Mutational analysis of a minibinder against a NifU family Fe-S cluster assembly protein

The target is a SUF system NifU family Fe-S cluster assembly protein from Chloroflexota.

Target sequence: MGGMDDLYREQILEHHRTPHNFGQLAEPTISVDGRNPSCGDLITMQLQLDAEGLITDVAFSGRGCAISQASASLLTDELRGKRAEEITALGSPYVMELLGVEVGPSRIHCALLGLETTQKALATWRSKS

Starting binder sequence: SELEALFDHEIAHLKEMKRQILTDRELSAKERREMKKNYKENVKFLKEFMEAQGVDFDEWADR

This is the structural model for those sequences.
Amino acid sequence: MGGMDDLYREQILEHHRTPHNFGQLAEPTISVDGRNPSCGDLITMQLQLDAEGLITDVAFSGRGCAISQASASLLTDELRGKRAEEITALGSPYVMELLGVEVGPSRIHCALLGLETTQKALATWRSKS
Amino acid sequence: SELEALFDHEIAHLKEMKRQILTDRELSAKERREMKKNYKENVKFLKEFMEAQGVDFDEWADR
Repeated sequence: MGGMDDLYREQILEHHRTPHNFGQLAEPTISVDGRNPSCGDLITMQLQLDAEGLITDVAFSGRGCAISQASASLLTDELRGKRAEEITALGSPYVMELLGVEVGPSRIHCALLGLETTQKALATWRSKS
Repeated sequence: SELEALFDHEIAHLKEMKRQILTDRELSAKERREMKKNYKENVKFLKEFMEAQGVDFDEWADR
């Protein structure tokens, strides 16, 4: 019987197959690409931010393993209504909590790609503001 | 099924990793080494997971 540390748990299966927030924003405030050479994943993260740095909309697209896609899907459900500095402060424990499982060394960079790309987008946005 | 879709997705992703390992000229030597290591570990994991589901990795990949 499966346990809580089953990497391909049902939530992962659902979110990789039918990812939430997948697509493009019409006029994003910022759009950046993230690439993970460790597993060859590529993701684009687009954010809509207001003048105070509140995230008002989000979309992601790209290709990757089931873990990277599910992680981005789960993450993007949490971004609306958050301020940029809240997201900048997050790390791997937050992503593991969203996934509901600890991932091994070969998948950790896949799991973190969505968060790291989002943080790259926020840093880029901040440098232009 | 959801599992069959997962097997197909993950196998396709492993094939893409192998293609990049062999042909992507923008990978550094360190990056290529790390991707090779992860590829091997991910193949092993998927084979073991599929076996636990009663599915042979090699037979499935040949369908």

All structures and binding changes described here are computed predictions, not laboratory measurements.

The first candidate carries Q20→P in binder helix 1, where glutamine hydrogen-bonds to the backbone of target G40. Following Q20→P, the complex shows severely impaired predicted binding. The variant has no reliable docked arrangement. Proline cannot reproduce the side-chain hydrogen bond and tends to distort helices, and either effect could be responsible. The starting design remains the parent sequence.

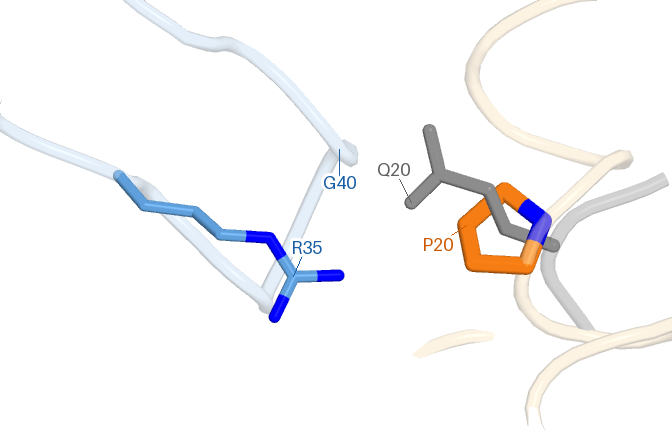
Q20→P laid onto the earlier design's pose near target R35 and G40, with the old side chain gray, the new one orange and target residues blue. Dashes in these pictures mark polar contacts in a single prediction; the discussion ignores those that don't recur across predictions.

The mutation H9→L replaces a helix 1 histidine that rests against target H16, C65 and A66 and hydrogen-bonds to the G64 backbone. H9→L greatly weakens modelled binding and is dropped. Leucine still meets H16 and A66, but the G64 and C65 contacts disappear, as does the bond from binder H13 to the C65 backbone. The site appears to need more than hydrophobic bulk.

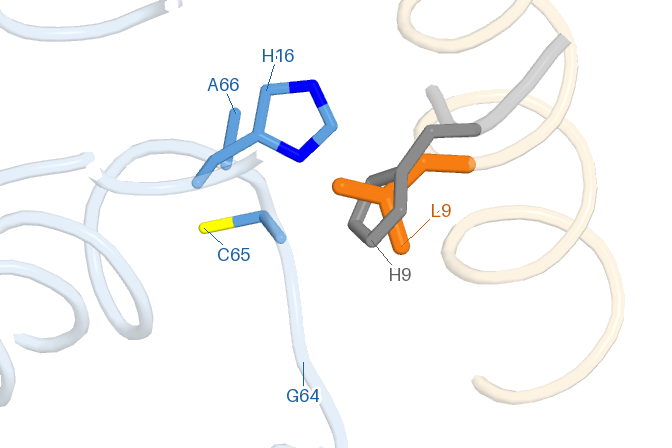
H9→L with target H16, G64, C65 and A66.

The next candidate, E2→P/L6→F, alters the beginning of helix 1. Binder E2 only grazes target L13 and R17, while L6 lies against target Y8, L13 and H16. Engineered into the parent sequence, the pair is predicted to loosen binding and is not kept. Proline remains peripheral, and phenylalanine touches L13 and A66 but leaves Y8 and H16. Binder E10 also loses target Y8, and binder F45 loses target L7. The larger ring may disturb packing around Y8, although neither mutation is tested alone.

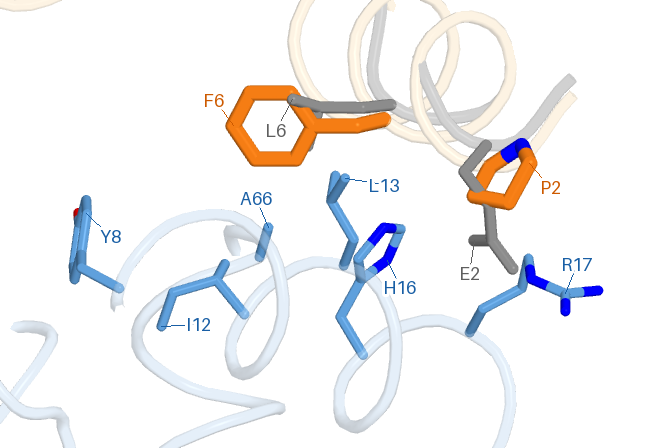
E2→P/L6→F with target Y8, L13, H16, R17 and A66.

L6→I/H9→N changes the same leucine together with the histidine that contacts target H16 and the G64–A66 stretch. In summary, the prediction is a large setback. Isoleucine keeps the partners of leucine, and asparagine retains H16 and the G64 bond but misses C65 and A66. Binder H13 again loses its C65 backbone bond, and binder E10 no longer packs against A66. New contacts from binder E16 and Q20 to target R63 and R35, respectively, do not compensate. The resemblance to H9→L suggests that the histidine ring matters, though L6→I may contribute. Both mutations are discarded.

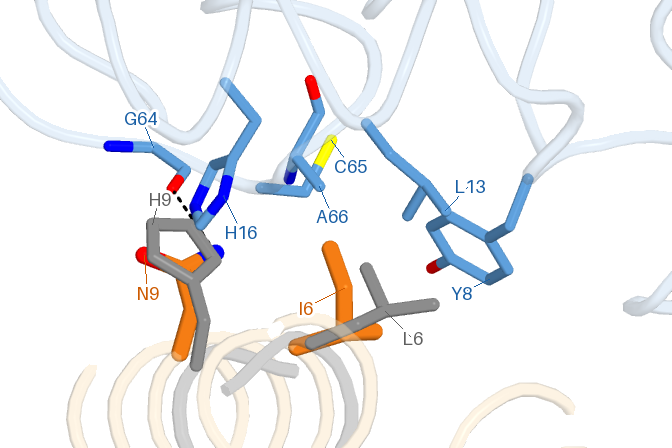
L6→I/H9→N with target Y8, L13, H16, G64, C65 and A66.

In binder helix 2, M35→H replaces a methionine lying over target loop residues P37 and S38. For this variant, the computed strength of binding shrinks sharply, so methionine stays. Histidine hydrogen-bonds to the P37 backbone and touches S38 and C39, and binder H9 gains a bond to target H16. However, binder Q20 loses target G40 and binder L6 loses target H16. A rigid, polar ring probably fits this loop less well than a flexible, nonpolar chain.

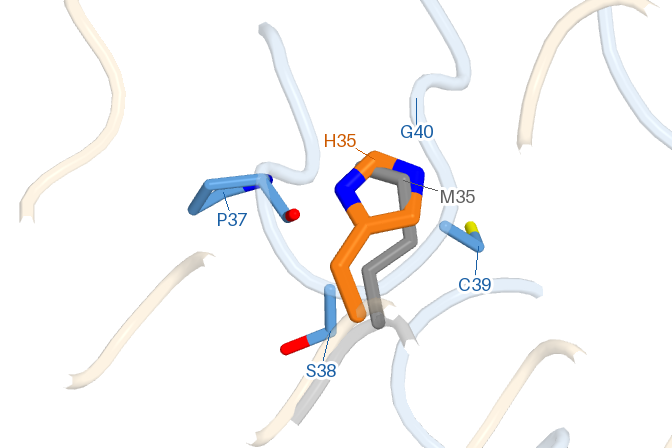
M35→H with target P37, S38, C39 and G40.

N38→Y/F49→W enlarges two helix 2 residues. Binder N38 hydrogen-bonds to the backbone of target S38 and touches S106, while F49 sits against target Y8. The combination seems to hurt predicted binding severely and is set aside. No dependable pose emerges, so new contacts cannot be assigned. Crowding at either site, or loss of the asparagine's hydrogen bond, is a plausible cause.

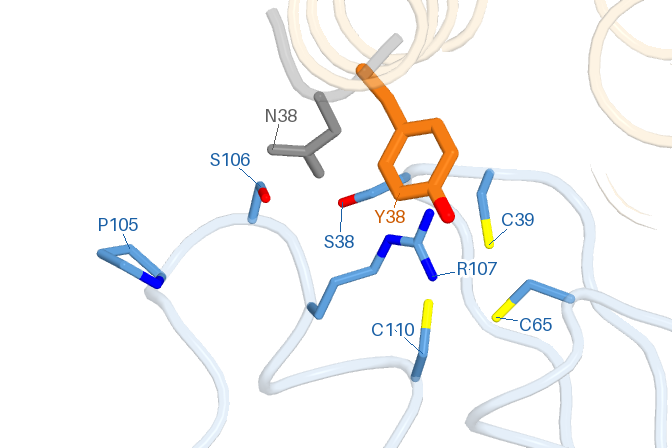
N38→Y with target S38, C39, S106 and R107.

E2→R/F49→Y changes the glutamate at the fringe of target L13 and R17 and the phenylalanine beside target Y8. Following these mutations, the complex shows improved predicted binding, and this candidate becomes the parent sequence. Arginine forms salt bridges with target E10 and E14 and packs along L13. Tyrosine keeps the Y8 contact, and binder H9 gains a hydrogen bond to target H16. Placing a positive charge beside an acidic patch is a likely explanation, but the contribution of each mutation is unresolved.

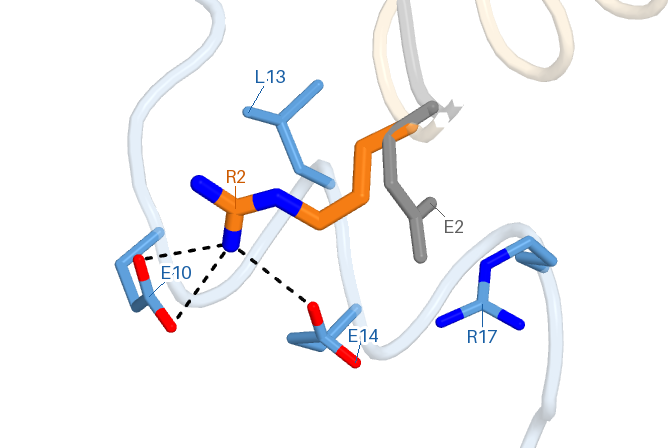
E2→R with target E10, L13, E14 and R17.

Y49→M then replaces the newly introduced tyrosine, which leans on target Y8. The mutation strongly weakens computed binding, and tyrosine is retained. Methionine reaches target M4 and L7 as well as Y8, and binder L3 and F7 also meet Y8. Yet binder E10 loses both its hydrogen bond and its packing with Y8, and binder H9 exchanges its bond to target H16 for one to the A66 backbone. An aromatic ring at position 49 may hold Y8 where the binder's glutamate can engage it.

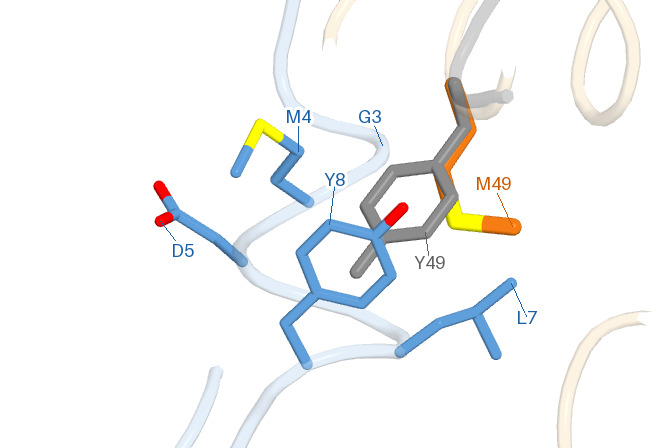
Y49→M with target M4, L7 and Y8.

E31→D shortens a helix 2 glutamate that touches target P37. Engineered into the parent sequence, the mutation approximately preserves predicted binding and is not adopted. Aspartate still reaches P37, suggesting that the exact length of this acidic side chain matters little. The bond between binder H9 and target H16 disappears at no evident cost, so it is probably dispensable.

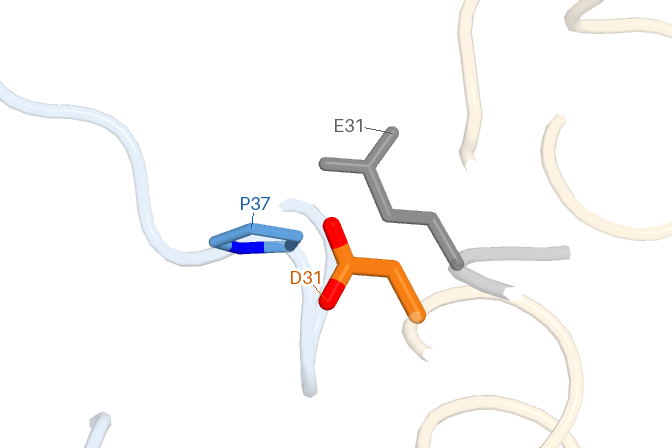
E31→D with target P37.

R2→W/E10→Q removes two charges from helix 1. Binder R2 pairs with target E10 and E14 and contacts L13. Binder E10 forms a salt bridge with target R107, hydrogen-bonds to Y8 and the A66 backbone, and packs against both Y8 and A66. The modelled result is a major setback, and the parent sequence is unchanged. The variant cannot be placed on the target with confidence. Neither replacement can form a salt bridge, which may explain the loss, but their effects cannot be separated.

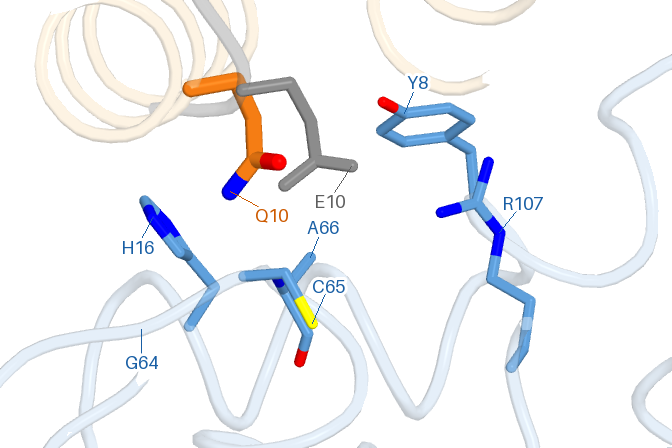
E10→Q with target Y8, A66 and R107.

N42→I alters a helix 2 asparagine that hydrogen-bonds to target S106 and R107 in the starting design but only brushes R107 in the current parent sequence. For this variant, the predicted strength of binding grows, and the mutation is carried forward into a new parent sequence. Isoleucine packs against R107. It probably exploits the nonpolar stem of the arginine, whose charged end remains paired with binder E10, and it also suits a helix better than asparagine does.

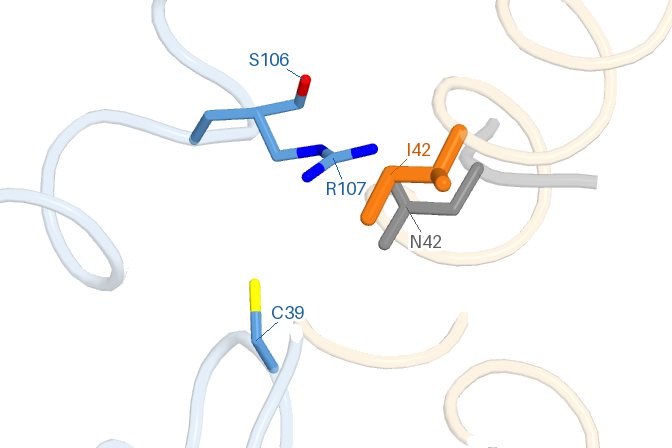
N42→I with target C39, S106 and R107.

R2→E/E31→Y restores the original residue at position 2 and places a ring at position 31. In the parent sequence, binder R2 pairs with target E10 and contacts L13, while binder E31 touches P37. The pair seems to hurt modelled binding substantially and is rejected. Glutamate forms no salt bridge and scarcely reaches L13. Tyrosine keeps P37, but binder M35 loses it, and binder H9 loses target Q69 and its bond to H16. The result fits a preference for positive charge at position 2, although tyrosine displacing M35 could also account for it.

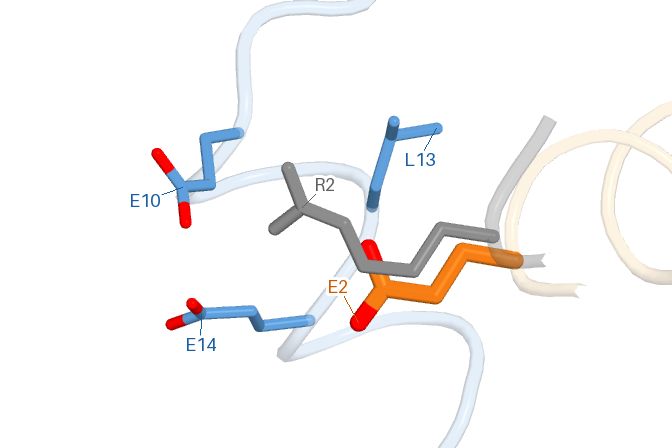
R2→E with target E10, L13 and E14.

R2→F/H13→R replaces the same arginine along with a central helix 1 histidine. Binder H13 hydrogen-bonds to target D41 and the backbones of C39 and C65, and packs against G64 and C65. Following these mutations, the complex shows heavily impaired predicted binding, and neither is kept. Phenylalanine touches target R17 instead of E10 and L13. The new arginine pairs with D41 and bonds to the G40 backbone, but abandons both cysteines and approaches the like-charged target R63. Repulsion and lost anchoring at both positions may outweigh the new salt bridge.

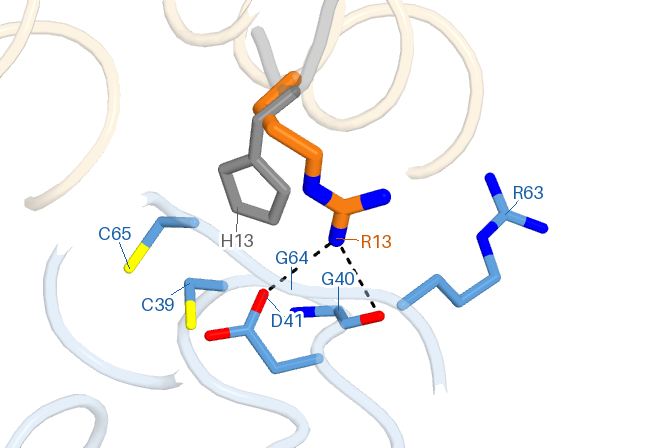
H13→R with target C39, G40, D41, R63, G64 and C65.

F45→W enlarges a helix 2 ring that rests on target M4, L7 and Y8. The mutation weakens predicted binding, so phenylalanine stays. Tryptophan touches the same residues, and the contacts therefore do not explain the decline. Its broader ring system may simply fit this surface less comfortably.

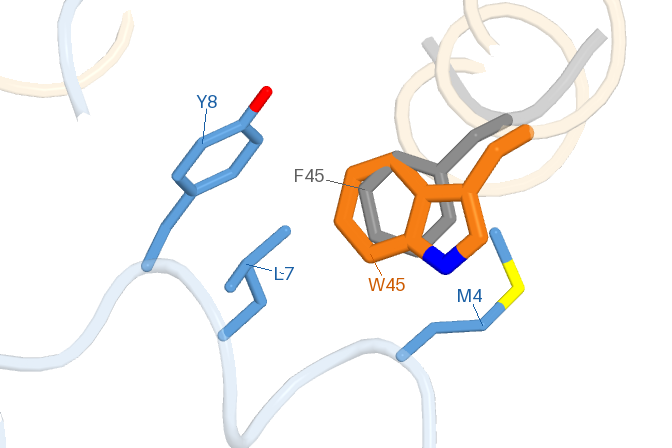
F45→W with target M4, L7 and Y8.

E48→L changes a helix 2 glutamate adjoining target M4. Engineered into the parent sequence, the mutation leaves computed binding essentially intact and is not carried forward. Leucine likewise contacts M4. This position probably lies at the rim, where neither charge nor added hydrophobicity counts for much.

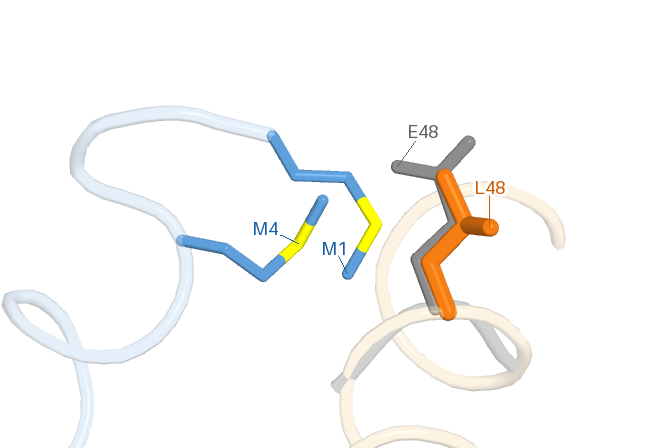
E48→L with target M1 and M4.

E10→Y/E48→R replaces the binder glutamate that links target Y8, A66 and R107, together with the glutamate next to target M4. In summary, the prediction is a severe setback, and the candidate is dropped. No credible binding geometry is obtained. Position 48 tolerates leucine, and both candidates lacking binder E10 lose a defined pose, so E10→Y is the likelier cause. It is not tested alone, however, and arginine at 48 could also be harmful.

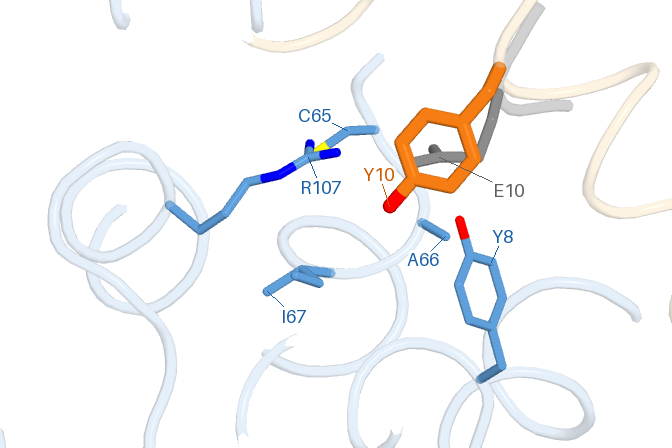
E10→Y with target Y8, A66 and R107.

F45→Y adds a hydroxyl to the ring lying on target M4, L7 and Y8. For this variant, the predicted strength of binding persists at about the same level, and the parent sequence is retained. Tyrosine keeps the packing and adds hydrogen bonds to the backbones of target G3, M4 and L7. These may only replace bonds to water. Taken with F45→W, the result suggests that ring size and shape matter more here than polarity.

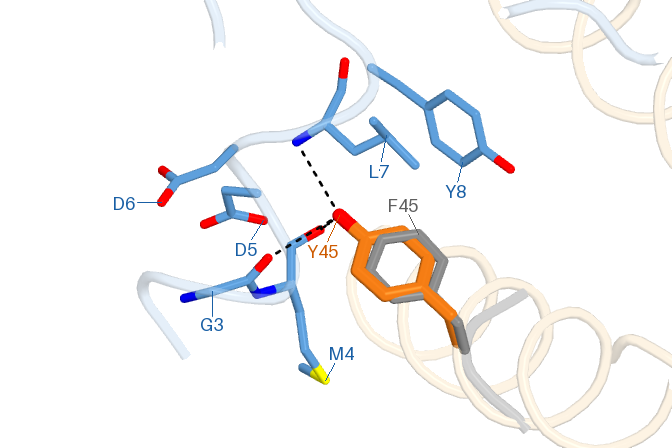
F45→Y with target G3, M4, L7 and Y8.

H13→Y exchanges the histidine that bonds to target C39, D41 and C65 for a larger aromatic residue. The mutation seems to hurt predicted binding and is not adopted. Tyrosine keeps the C39 backbone bond and the packing on G64 and C65, but loses the bonds to D41 and C65. Binder H9 gains a bond to the A66 backbone while losing target Q69, and binder R2 loses target L13. Histidine's compact ring, with two nitrogens available for hydrogen bonding, probably matches this polar site better than tyrosine or arginine.

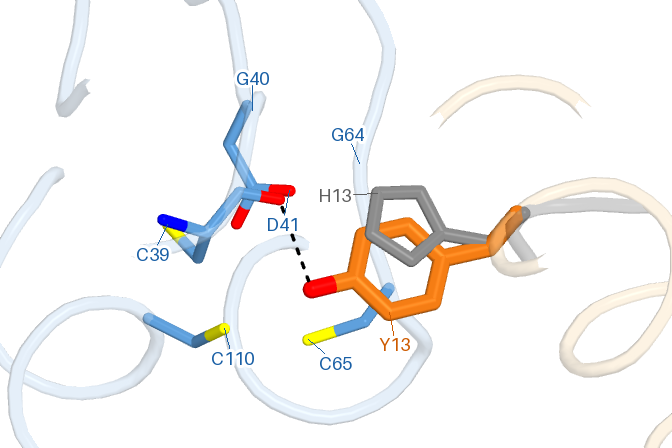
H13→Y with target C39, D41, G64 and C65.

The best design overall carries E2→R/N42→I/F49→Y. Its predicted binding is far better than that of the starting design, and its interface is modelled with confidence.

Final binder sequence: SRLEALFDHEIAHLKEMKRQILTDRELSAKERREMKKNYKEIVKFLKEYMEAQGVDFDEWADR

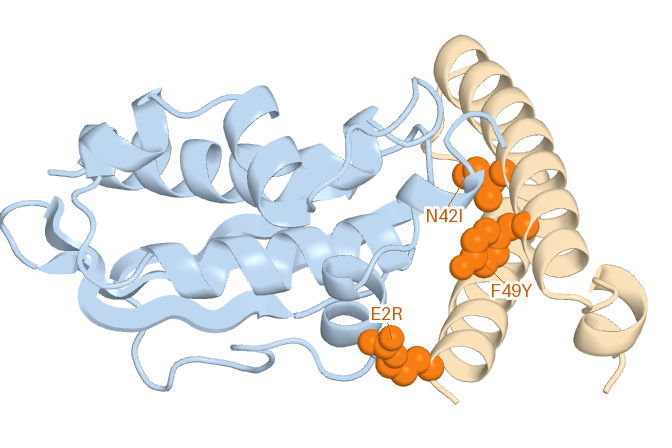
The final complex, with the target pale blue, the binder pale orange and side chains that differ from the start shown as orange spheres.

The predictions favor a binder with a precise polar center on helix 1. Histidines at binder positions 9 and 13 engage the target loops around C39 and C65, while glutamate at 10 links target Y8, A66 and R107. Glutamine at 20 and asparagine at 38 bond to the target backbone at G40 and S38. Arginine at 2 suits the acidic patch around target E10, although the evidence for positions 2, 10 and 38 comes only from paired mutations.

Around that center, the predictions favor moderately sized, largely nonpolar side chains: leucine at binder position 6, methionine at 35 over target P37 and S38, isoleucine at 42 against target R107, phenylalanine or tyrosine at 45, and an aromatic ring such as tyrosine at 49 beside target Y8. Position 31 accepts aspartate and position 48 accepts leucine without predicted gain. They disfavor proline at 20, histidine at 35, tryptophan at 45, methionine at 49 and the tested replacements of H9, E10 and H13. Additional contacts are not expected to help when they come at the expense of the central hydrogen bonds.